Scientist: The target is an XRE-family HTH domain DNA-binding transcriptional regulator from Bacteroidota: MNRIRVVLAELNVKNKWLADKLGKNQATVSQWCNNARQPSVETLFDIAEVLEVDVRMLLVSSKENG

The starting antibody Fv, with heavy (H:) and light (L:) chains each numbered sequentially, is: VH: QVQLVQSGAEVKKPGSSVKVSCKASGGTLSFHLVSWVRQAPGQGLEWMGWIFAFLDYANYAQKFQGRVIITADESSNTAYMELNSLKSEDTAVYYCAKGLDSDSYYFLNPLIQDFAIWGQGTMVTVSS VL: DIVLTQTPLSLPVSLGDQASISCRSSQSPLSSNGKLYQHWYLQKPGQSPKLLIYKNSNRASGVPDRFSGSGSGTDFTLKISRVEAEDLGVYFCSQSRGWRSVTFGAGTKLELK

Folding the sequences together gives this model.
């Protein structure tokens, strides 16, 4: 459902780094990356802020301006 | 360039509600936070909240929680702000605003609230 | 929750003067991504606010280089090197640390002596 793993790979960012920035443990980030659990909308916004990406890039579908 | 055009001025009685519209042109509002900011006569700016239409997710300033409803209609490219239980201190110009578009996931995202684009404002007068 | 305190509230000037406006925040608008989410706006009478400076020190498109923003921690400054007539109006600082909230300072009225 989410694209967090894909975005982290494109940015060459480790799960641990993201976990530390968000004050989460690495297991939580791993569960997001495997789509075993989904972050809340609020957490998606926090992830987007930390990574400096469009929050739409963290989601399965997006309507982007060309 | 994106432009935001708001509905016309309104005069309301205390206890009633008002719904102000904000139509975007030159781009879609679905990919942005559309924020609402008000300004009472002779006063400063006060943020009320925003809508992210892509997720149908609204976020409100604590002061307005429970009285404000911010919505969007993607098909008409229009955002709305409804303020309920109006009081005389709600007399203000109501603006919609958005930040700059992001064109890179490295630098900007739509969650940055550096309001580069503003609607023209809608005067709402609450008088008995 | 972040409170922004602007000083002065009124700043009388002559055309050609340098002007300096201070904004102090109750806590830093520094994101964990290292960016300062602090901004400046000018509002002229009867107009919508206009973005001047975003993220502390970046001038918005079309803003003359006589405007500069600076600061760190909780103390931020807008400077105008040579005030022109079109610069008169009310200046607001704001912060938008993250997506959760926006707050504004009370405004500083830049006006002729």
């Amino acid at each position: 459902m989410n694209r967090i793993r894909v975005v982290l790979a494109e940015l060459n960012v480790k799960n641990k780094w993201l976990a530390d920035k968000l004050g989460k443990n690495q297991a939580t980030v791993s569960q997001w990356c495997n789509n075993a659990r989904q972050p809340s909308v609020e957490t998606l916004f926090d992830i987007a802020e930390v990574l400096e990406v469009d929050v739409r890039m963290l989601l399965v579908s997006s309507k982007e301006n060309g | 360039q994106v432009q935001l055009v708001q509905s016309g001025a309104e005069v309301k009685k205390p206890g009633s509600s008002v719904k102000v519209s904000c139509k975007a042109s030159g781009g879609t509002l679905s990919f942005h936070l559309v924020s609402w900011v008000r300004q009472a006569p002779g006063q400063g700016l006060e943020w009320m909240g925003w809508i992210f239409a892509f997720l149908d997710y609204a976020n409100y300033a604590q002061k307005f929680q429970g009285r404000v409803i911010i919505t969007a209609d993607e098909s008409s490219n229009t955002a709305y702000m409804e303020l309920n239980s109006l009081k005389s201190e709600d007399t203000a110009v109501y603006y919609c605003a958005k930040g700059l578009d992001s064109d890179s996931y490295y630098f900007l995202n739509p969650l940055i609230q550096d309001f580069a684009i503003w609607g023209q404002g809608t005067m709402v007068t609450v008088s008995s | 929750d972040i409170v922004l305190t602007q000083t002065p509230l009124s700043l009388p000037v002559s055309l050609g003067d340098q002007a300096s406006i201070s904004c102090r925040s109750s806590q830093s608008p520094l994101s964990s991504n290292g960016k300062l989410y602090q901004h400046w706006y000018l509002q002229k009478p009867g107009q919508s606010p206009k973005l001047l400076i975003y993220k502390n020190s970046n001038r918005a498109s079309g803003v003359p280089d006589r405007f500069s923003g600076s600061g760190s921690g909780t103390d931020f400054t807008l400077k105008i090197s040579r005030v022109e007539a079109e610069d008169l109006g009310v200046y607001f600082c704001s912060q938008s640390r993250g997506w959760r909230s926006v707050t504004f300072g009370a405004g500083t009225k830049l006006e002729l002596k």

Colleague: All structures and binding effects here are computed predictions, not experimental measurements.

Scientist: H:Tyr105 grazes the target's Asp54 and Met57, and the L:Ser32 backbone hydrogen-bonds to its Lys21. L:Trp99 lies against target Glu42 and Phe45 and hydrogen-bonds to Asp46. Would H:Y105P/L:S32G/L:W99Y strengthen the binder's grip?

Colleague: No, the predicted grip weakens, so the starting design remains our reference, the best so far. No reliable bound arrangement emerges, and the three replacements' effects cannot be separated.

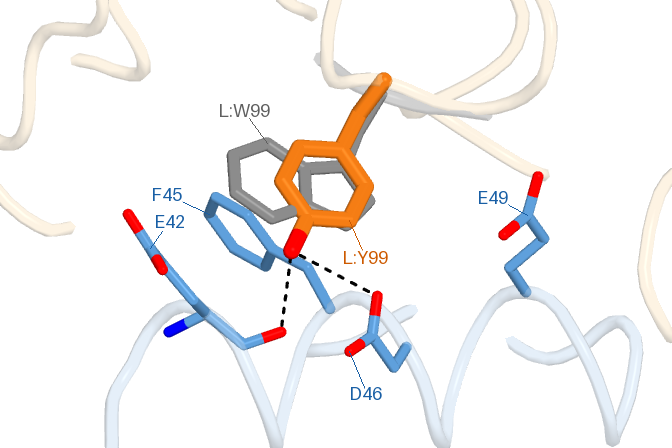
L:W99Y beside target Glu42, Phe45, Asp46 and Glu49, with the old side chain gray, the new one orange and target residues blue. The close-ups each come from a single predicted structure, whose polar contacts are dashed; the text goes by what most predictions agree on, which may be fewer bonds.

Scientist: H:Tyr57 touches target Val41, Glu42 and Phe45, with a hydrogen bond to Glu42, and H:Leu111 also meets Phe45. Is the H:Y57V/H:L111D mutant a stronger binder?

Colleague: No, it's predicted to be far weaker, and its placement is uncertain. Shrinking the tyrosine and putting a charge beside Phe45 could each disrupt hydrophobic packing.

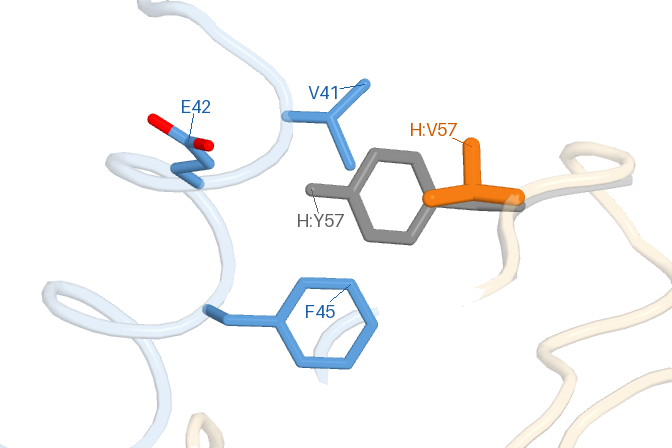
H:Y57V with target Val41, Glu42 and Phe45.

Scientist: Say whether L:W99H alone raises binding, given the tryptophan's contacts with target Glu42, Phe45 and Asp46.

Colleague: It doesn't; it lowers predicted binding. Histidine still touches Phe45 and hydrogen-bonds to both Asp46 and Glu49. Target Glu42 gains a salt bridge with L:Arg100 but loses its hydrogen bond to H:Tyr57. The extra polar contacts apparently cannot make up for the broad indole ring.

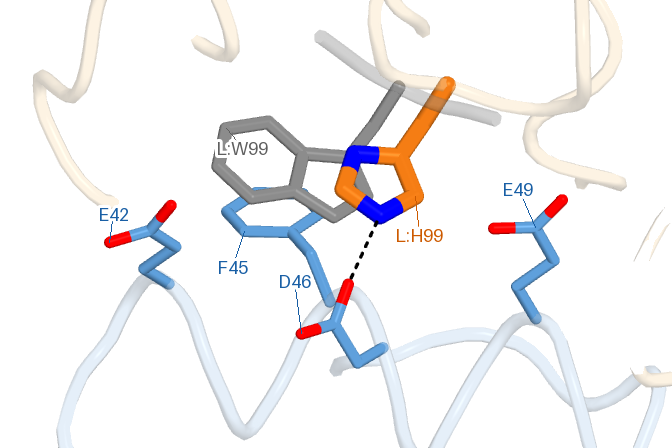
L:W99H with target Glu42, Phe45, Asp46 and Glu49.

Scientist: H:Phe52 rests on target Phe45 and Val55, H:Tyr105 brushes Asp54 and Met57, and L:Ser31 hydrogen-bonds to Glu49. Is H:F52I/H:Y105R/L:S31G likely to make the binder stickier?

Colleague: No, it's expected to be much less sticky, with no dependable model of the complex. Losing an aromatic ring against Phe45 may contribute, though this mutant doesn't isolate that.

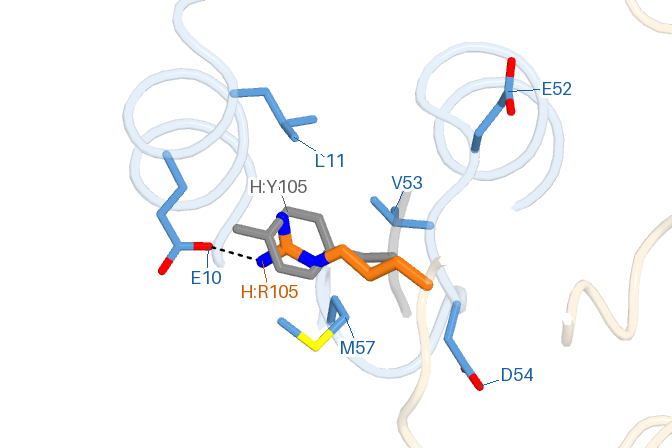
H:Y105R with target Glu10, Leu11, Glu52, Val53, Asp54 and Met57.

Scientist: H:Leu108, in CDR-H3, only skims target Val53 and Asp54. Predict the consequence of H:L108R for target engagement.

Colleague: Stronger engagement is predicted, and this becomes the reference. The arginine's backbone hydrogen-bonds to the backbone of Asp54. That bond needs no particular side chain, so arginine may help by settling the loop or by complementing the nearby negative charge.

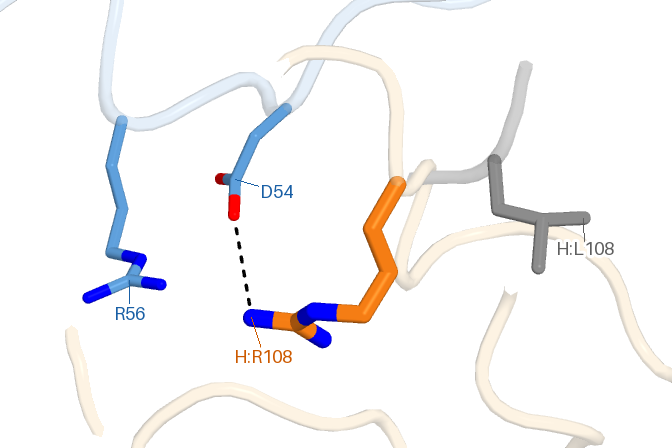
H:L108R with target Asp54 and Arg56.

Scientist: H:Tyr57 covers target Val41, Glu42 and Phe45, while H:Asn109 now lightly touches Ala48, Glu49 and Val53. L:Asn33 meets target Val50 and Glu52 and hydrogen-bonds to the Glu49 backbone. If we introduce H:Y57S/H:N109D/L:N33M, should we expect improvement?

Colleague: No, expect a steep decline. The binding geometry is unresolved, but plausible costs include the missing ring, a lost hydrogen bond and an added acid near Glu49.

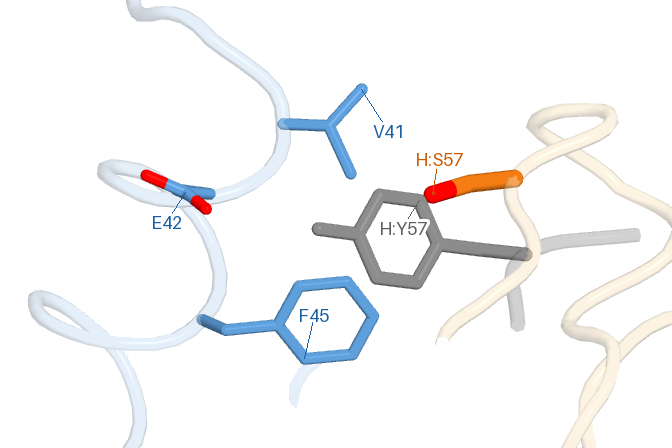
H:Y57S with target Val41, Glu42 and Phe45.

Scientist: H:Leu55, in CDR-H2, sits against target Phe45. Would H:L55E strengthen the grip?

Colleague: No, the computed grip is far weaker, and the antibody cannot be placed with confidence. Glutamate is costly to bury against a phenyl ring, so this position probably needs a nonpolar side chain.

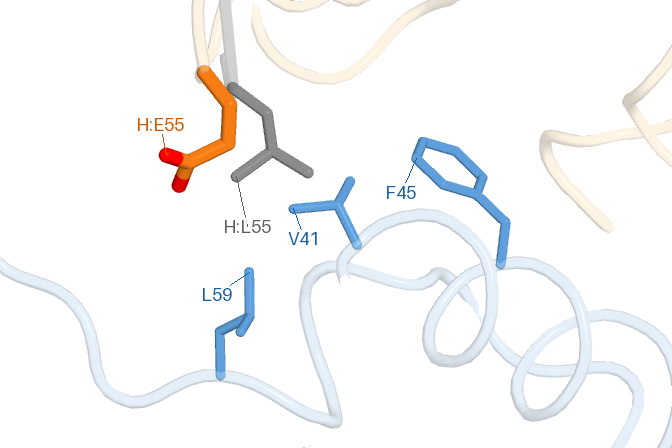
H:L55E with target Val41, Phe45 and Leu59.

Scientist: H:Phe31, in CDR-H1, leans on target Arg56, and H:Phe107, in CDR-H3, on target Leu11. Is H:F31D/H:F107Y a stronger binder?

Colleague: Yes, stronger by prediction, and both replacements join the reference. H:Asp31 forms a salt bridge with Arg56, and H:Tyr107 lies against target Glu52 and Val53. H:Phe52 also reaches Arg56 and H:Leu111 reaches Val55, while H:Tyr106 leaves target Met57. Charge pairing, closer packing or both could account for the gain.

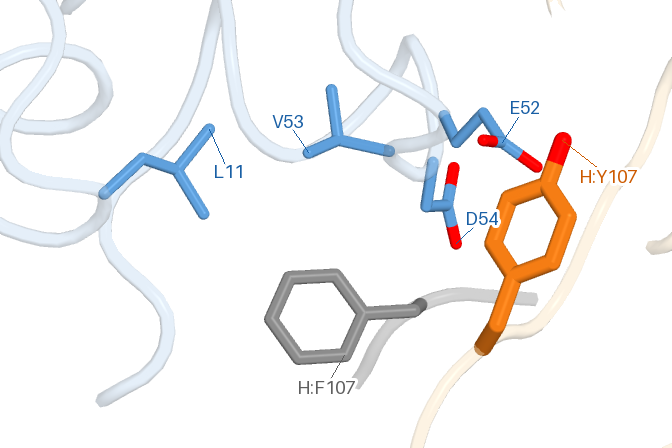
H:F107Y with target Leu11, Glu52, Val53 and Asp54.

Scientist: H:Pro110, in CDR-H3, contacts target Asp54. Is H:P110D likely to make the binder stickier?

Colleague: No, it's modelled as less sticky. Aspartate finds no lasting contact, H:Tyr107 loses target Glu52, and H:Leu111 loses Val55. H:Tyr106 gains a hydrogen bond to target Glu10, but H:Arg108 approaches the similarly charged Arg56. Proline probably holds the loop in a useful shape, and Asp54 may repel an acid.

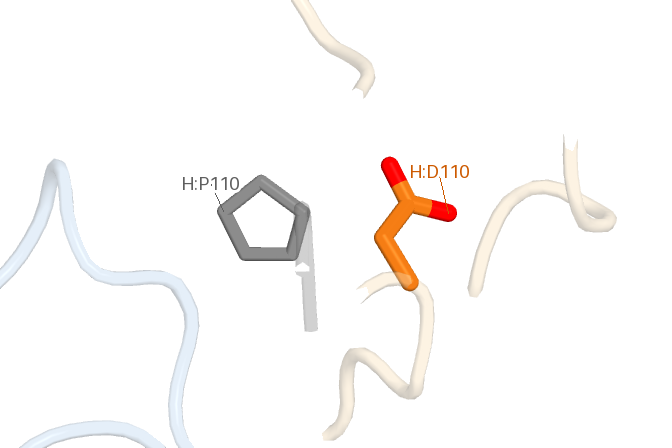
H:P110D, with the old binder overlaid on the new pose and no target residue close enough to draw.

Scientist: H:Tyr105 has no persistent target contact in this reference. What does H:Y105G do to engagement?

Colleague: Probably nothing, according to the prediction, so the reference keeps tyrosine. Glycine makes no stable contact either, suggesting that this side chain contributes little.

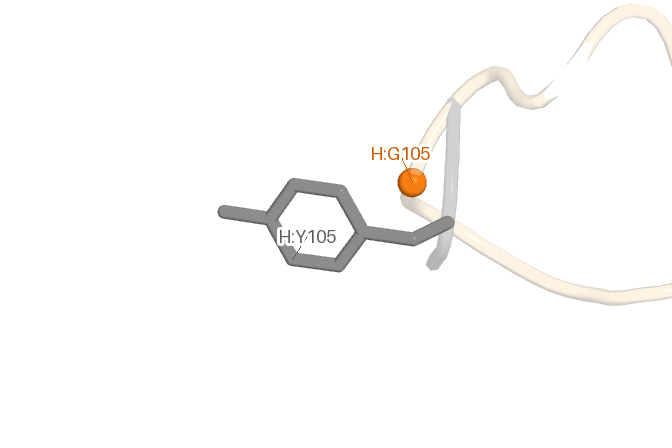
H:Y105G, with no target residue near enough to show.

Scientist: Neither H:Leu29 nor H:Tyr106 consistently touches the target, while L:Asn33, in CDR-L1, meets its Glu52. Should we expect improvement from H:L29I/H:Y106L/L:N33Y?

Colleague: Yes, improvement is expected, and all three enter the reference. L:Tyr33 rests on target Asp46, and the L:Lys35 backbone gains a hydrogen bond to Glu49. However, the H:Asp31 salt bridge to Arg56 and the L:Ser31 bond to Glu49 disappear. Of the new residues, only tyrosine makes steady contact, but the other two could help indirectly through loop shape.

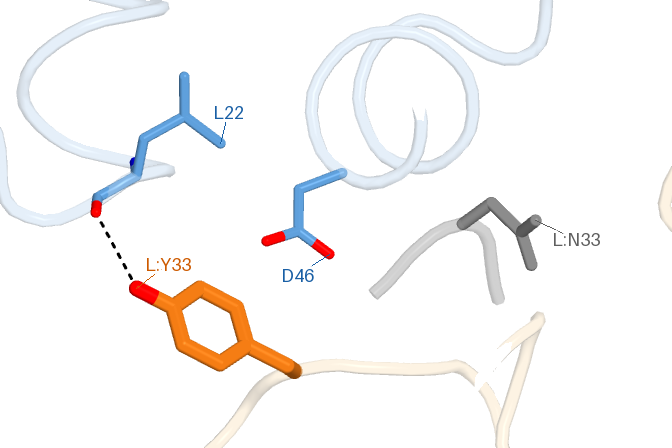
L:N33Y with target Leu22 and Asp46, the old binder overlaid on the new pose.

Scientist: H:Tyr57 still engages target Val41, Glu42 and Phe45. Besides its backbone bond, L:Lys35 has a salt bridge with target Glu52. Would H:Y57T/L:K35D tighten the grip?

Colleague: No, the predicted grip weakens greatly. Threonine retains only Val41, and L:Asp35 puts negative charge beside Glu52. The binder shifts, restoring the H:Asp31 salt bridge and bringing L:Tyr33 onto Glu52, while H:Tyr107 leaves Glu52 and H:Pro110 leaves target Arg56. Lost aromatic packing and charge repulsion may both matter.

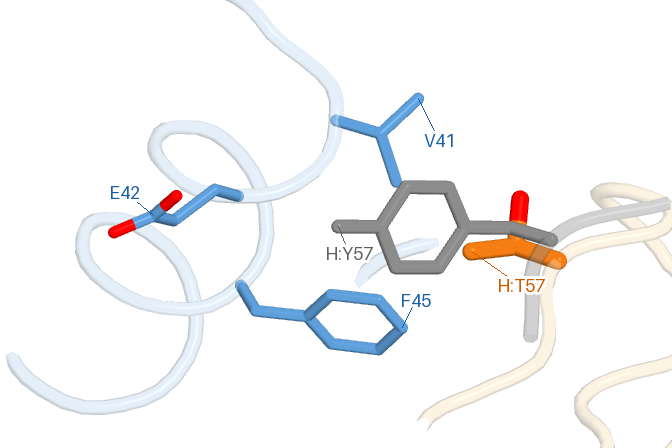
H:Y57T with target Val41, Glu42 and Phe45.

Scientist: H:Phe52, in CDR-H2, nestles among target Phe45, Val55 and Arg56. Is the H:F52Y mutant stronger?

Colleague: No, it's computed to be a much weaker binder. Tyrosine keeps Phe45 and Val55, but both it and H:Pro110 lose Arg56, and H:Tyr107 trades target Glu52 and Val53 for Met57. The only addition is a hydroxyl, which suggests a snug site with little tolerance for extra bulk or polarity.

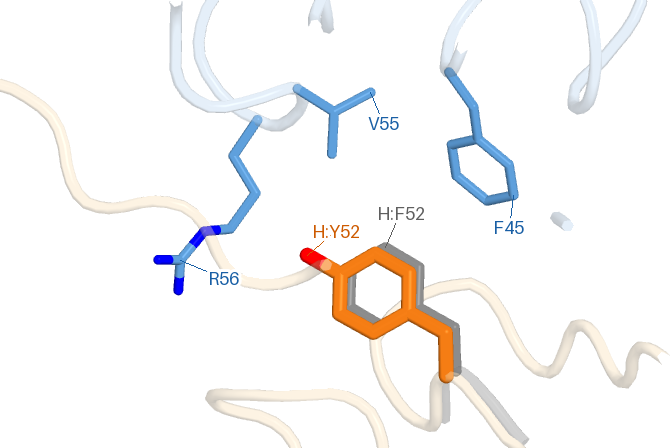
H:F52Y with target Phe45, Val55 and Arg56.

Scientist: L:Tyr33 lies on target Asp46, and L:Gly34 just reaches Glu49. Say whether L:Y33W/L:G34V raises binding.

Colleague: It doesn't; predicted binding is flat, and the reference stands. Tryptophan spreads across target Lys21, Leu22, Asp46 and Val50, valine grazes Glu49, and L:Trp99 adds packing against Asp46. The contacts don't explain why this broader footprint brings no gain.

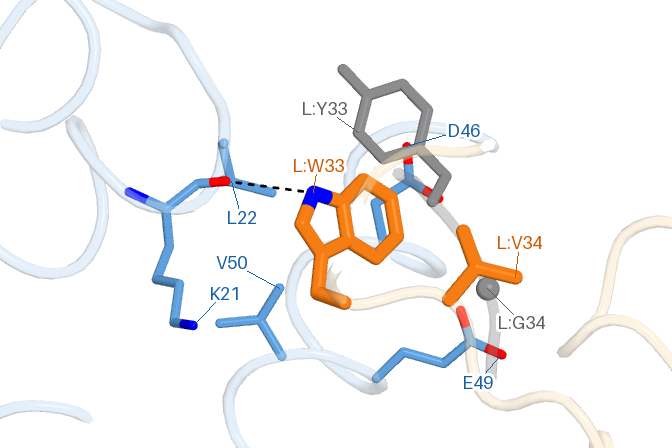
L:Y33W/L:G34V with target Lys21, Leu22, Asp46, Glu49 and Val50, the old binder overlaid on the new pose.

Scientist: Take those same two light-chain residues, plus H:Asp31, which now only brushes target Arg56. Is H:D31G/L:Y33W/L:G34R likely to be stickier?

Colleague: No, the prediction is less sticky. Tryptophan again spreads widely, adding a hydrogen bond to the target's Lys21 backbone, and arginine forms salt bridges with Asp46 and Glu49. Glycine still brushes Arg56, and H:Tyr105 gains target Met57. But H:Tyr107 loses Glu52 and Val53, and H:Pro110 loses Arg56, so the light-chain gains may come at the expense of CDR-H3.

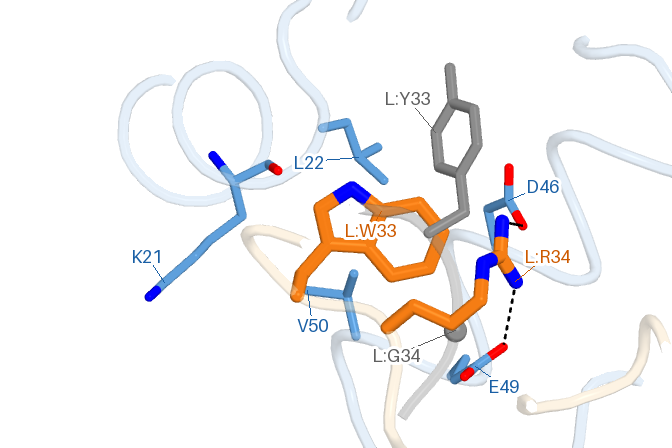
L:Y33W/L:G34R with target Lys21, Leu22, Asp46, Glu49 and Val50, the old binder overlaid on the new pose.

Scientist: H:Phe54 rests on target Arg56, H:Leu55 meets Phe45 and Leu59, and H:Arg108 now skims Asp54 and Arg56. Predict the consequence of H:F54L/H:L55Y/H:R108Y.

Colleague: Much weaker engagement is predicted. H:Leu54 touches Arg56 and Leu59, while H:Tyr55 contacts target Val41, Phe45, Val55 and Leu59. Hydrogen bonds involving backbone atoms link H:Tyr55 to Val55, H:Tyr108 to Asp54, H:Asp31 to Arg56 and H:Asn109 to Val53. H:Tyr107 again loses Glu52 and Val53. Crowding is possible, but these contacts don't readily explain so large a drop.

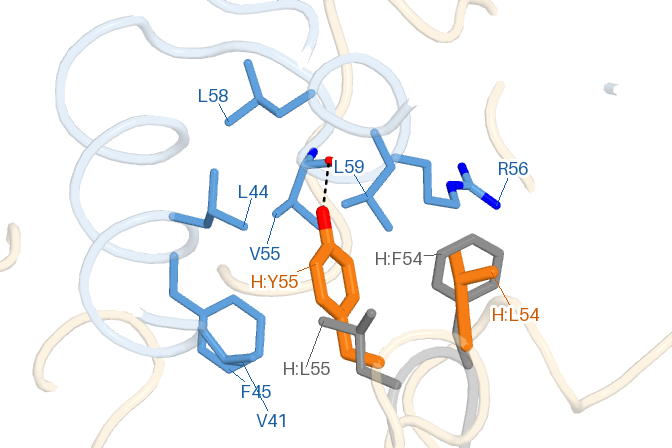
H:F54L/H:L55Y with target Val41, Leu44, Phe45, Val55, Arg56, Leu58 and Leu59.

Scientist: H:Tyr57 and L:Trp99 both flank target Phe45, hydrogen-bonding to Glu42 and Asp46 respectively. If we introduce H:Y57K/L:W99M, should we expect improvement?

Colleague: No, expect a large decline, with no trustworthy bound structure. Lysine could in principle pair with Glu42, but two flexible chains probably substitute poorly for two flat, hydrogen-bonding rings.

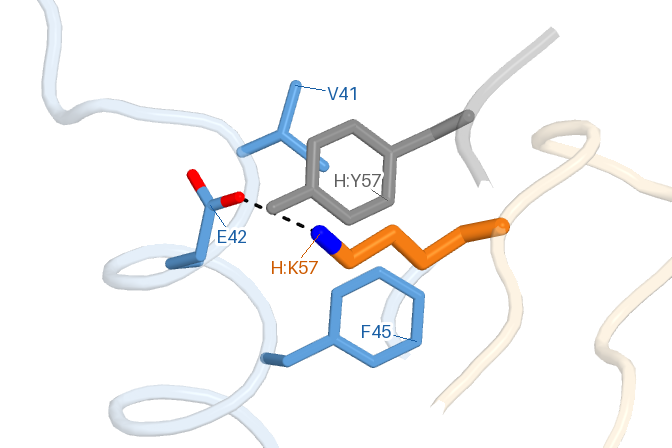
H:Y57K with target Val41, Glu42 and Phe45.

Scientist: Which design is best overall?

Colleague: The reference carrying H:L29I/H:F31D/H:Y106L/H:F107Y/H:L108R/L:N33Y, which is predicted to bind far better than the start: VH: QVQLVQSGAEVKKPGSSVKVSCKASGGTISDHLVSWVRQAPGQGLEWMGWIFAFLDYANYAQKFQGRVIITADESSNTAYMELNSLKSEDTAVYYCAKGLDSDSYLYRNPLIQDFAIWGQGTMVTVSS VL: DIVLTQTPLSLPVSLGDQASISCRSSQSPLSSYGKLYQHWYLQKPGQSPKLLIYKNSNRASGVPDRFSGSGSGTDFTLKISRVEAEDLGVYFCSQSRGWRSVTFGAGTKLELK

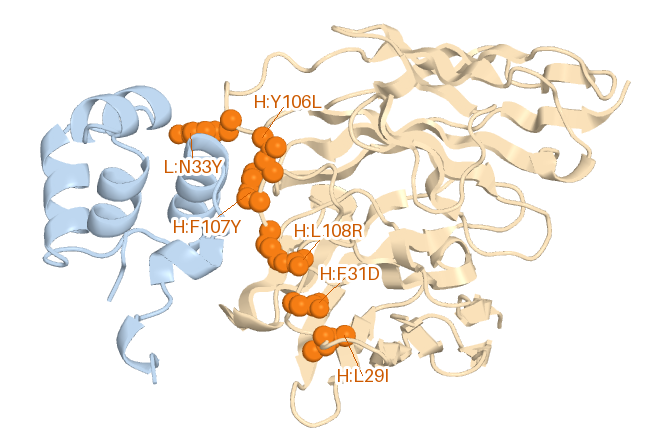
The final complex, with the target pale blue, the binder pale orange and side chains that differ from the start as orange spheres.

Scientist: What does this target want from a binder?

Colleague: The predictions favor an aromatic and nonpolar enclosure around target Phe45, built from H:Trp50, H:Phe52, H:Leu55, H:Tyr57, H:Leu111 and L:Trp99. Single replacements support phenylalanine over tyrosine at H:52, leucine over glutamate at H:55 and tryptophan over histidine at L:99. Every mutant lacking H:Tyr57 fares far worse, though each carries other changes.

In CDR-H3, they favor H:Pro110 over aspartate and H:Arg108 over leucine, both near target Asp54 and Arg56. H:Tyr107 against target Glu52 and Val53 also looks worth preserving, since several mutants with weaker predicted binding disturb that contact. Along the target's acidic edge, the best design pairs L:Lys35 with Glu52 and L:Arg100 with Asp46, where L:Tyr33 also lies.

The predictions argue against shrinking the central rings or placing acids beside the target's hydrophobic patch or its own acids. The only added acid that is kept, H:Asp31, sits near a target arginine. They also favor preserving the existing fit over adding contacts, because bulkier residues and extra salt bridges can leave predicted binding unchanged or lower.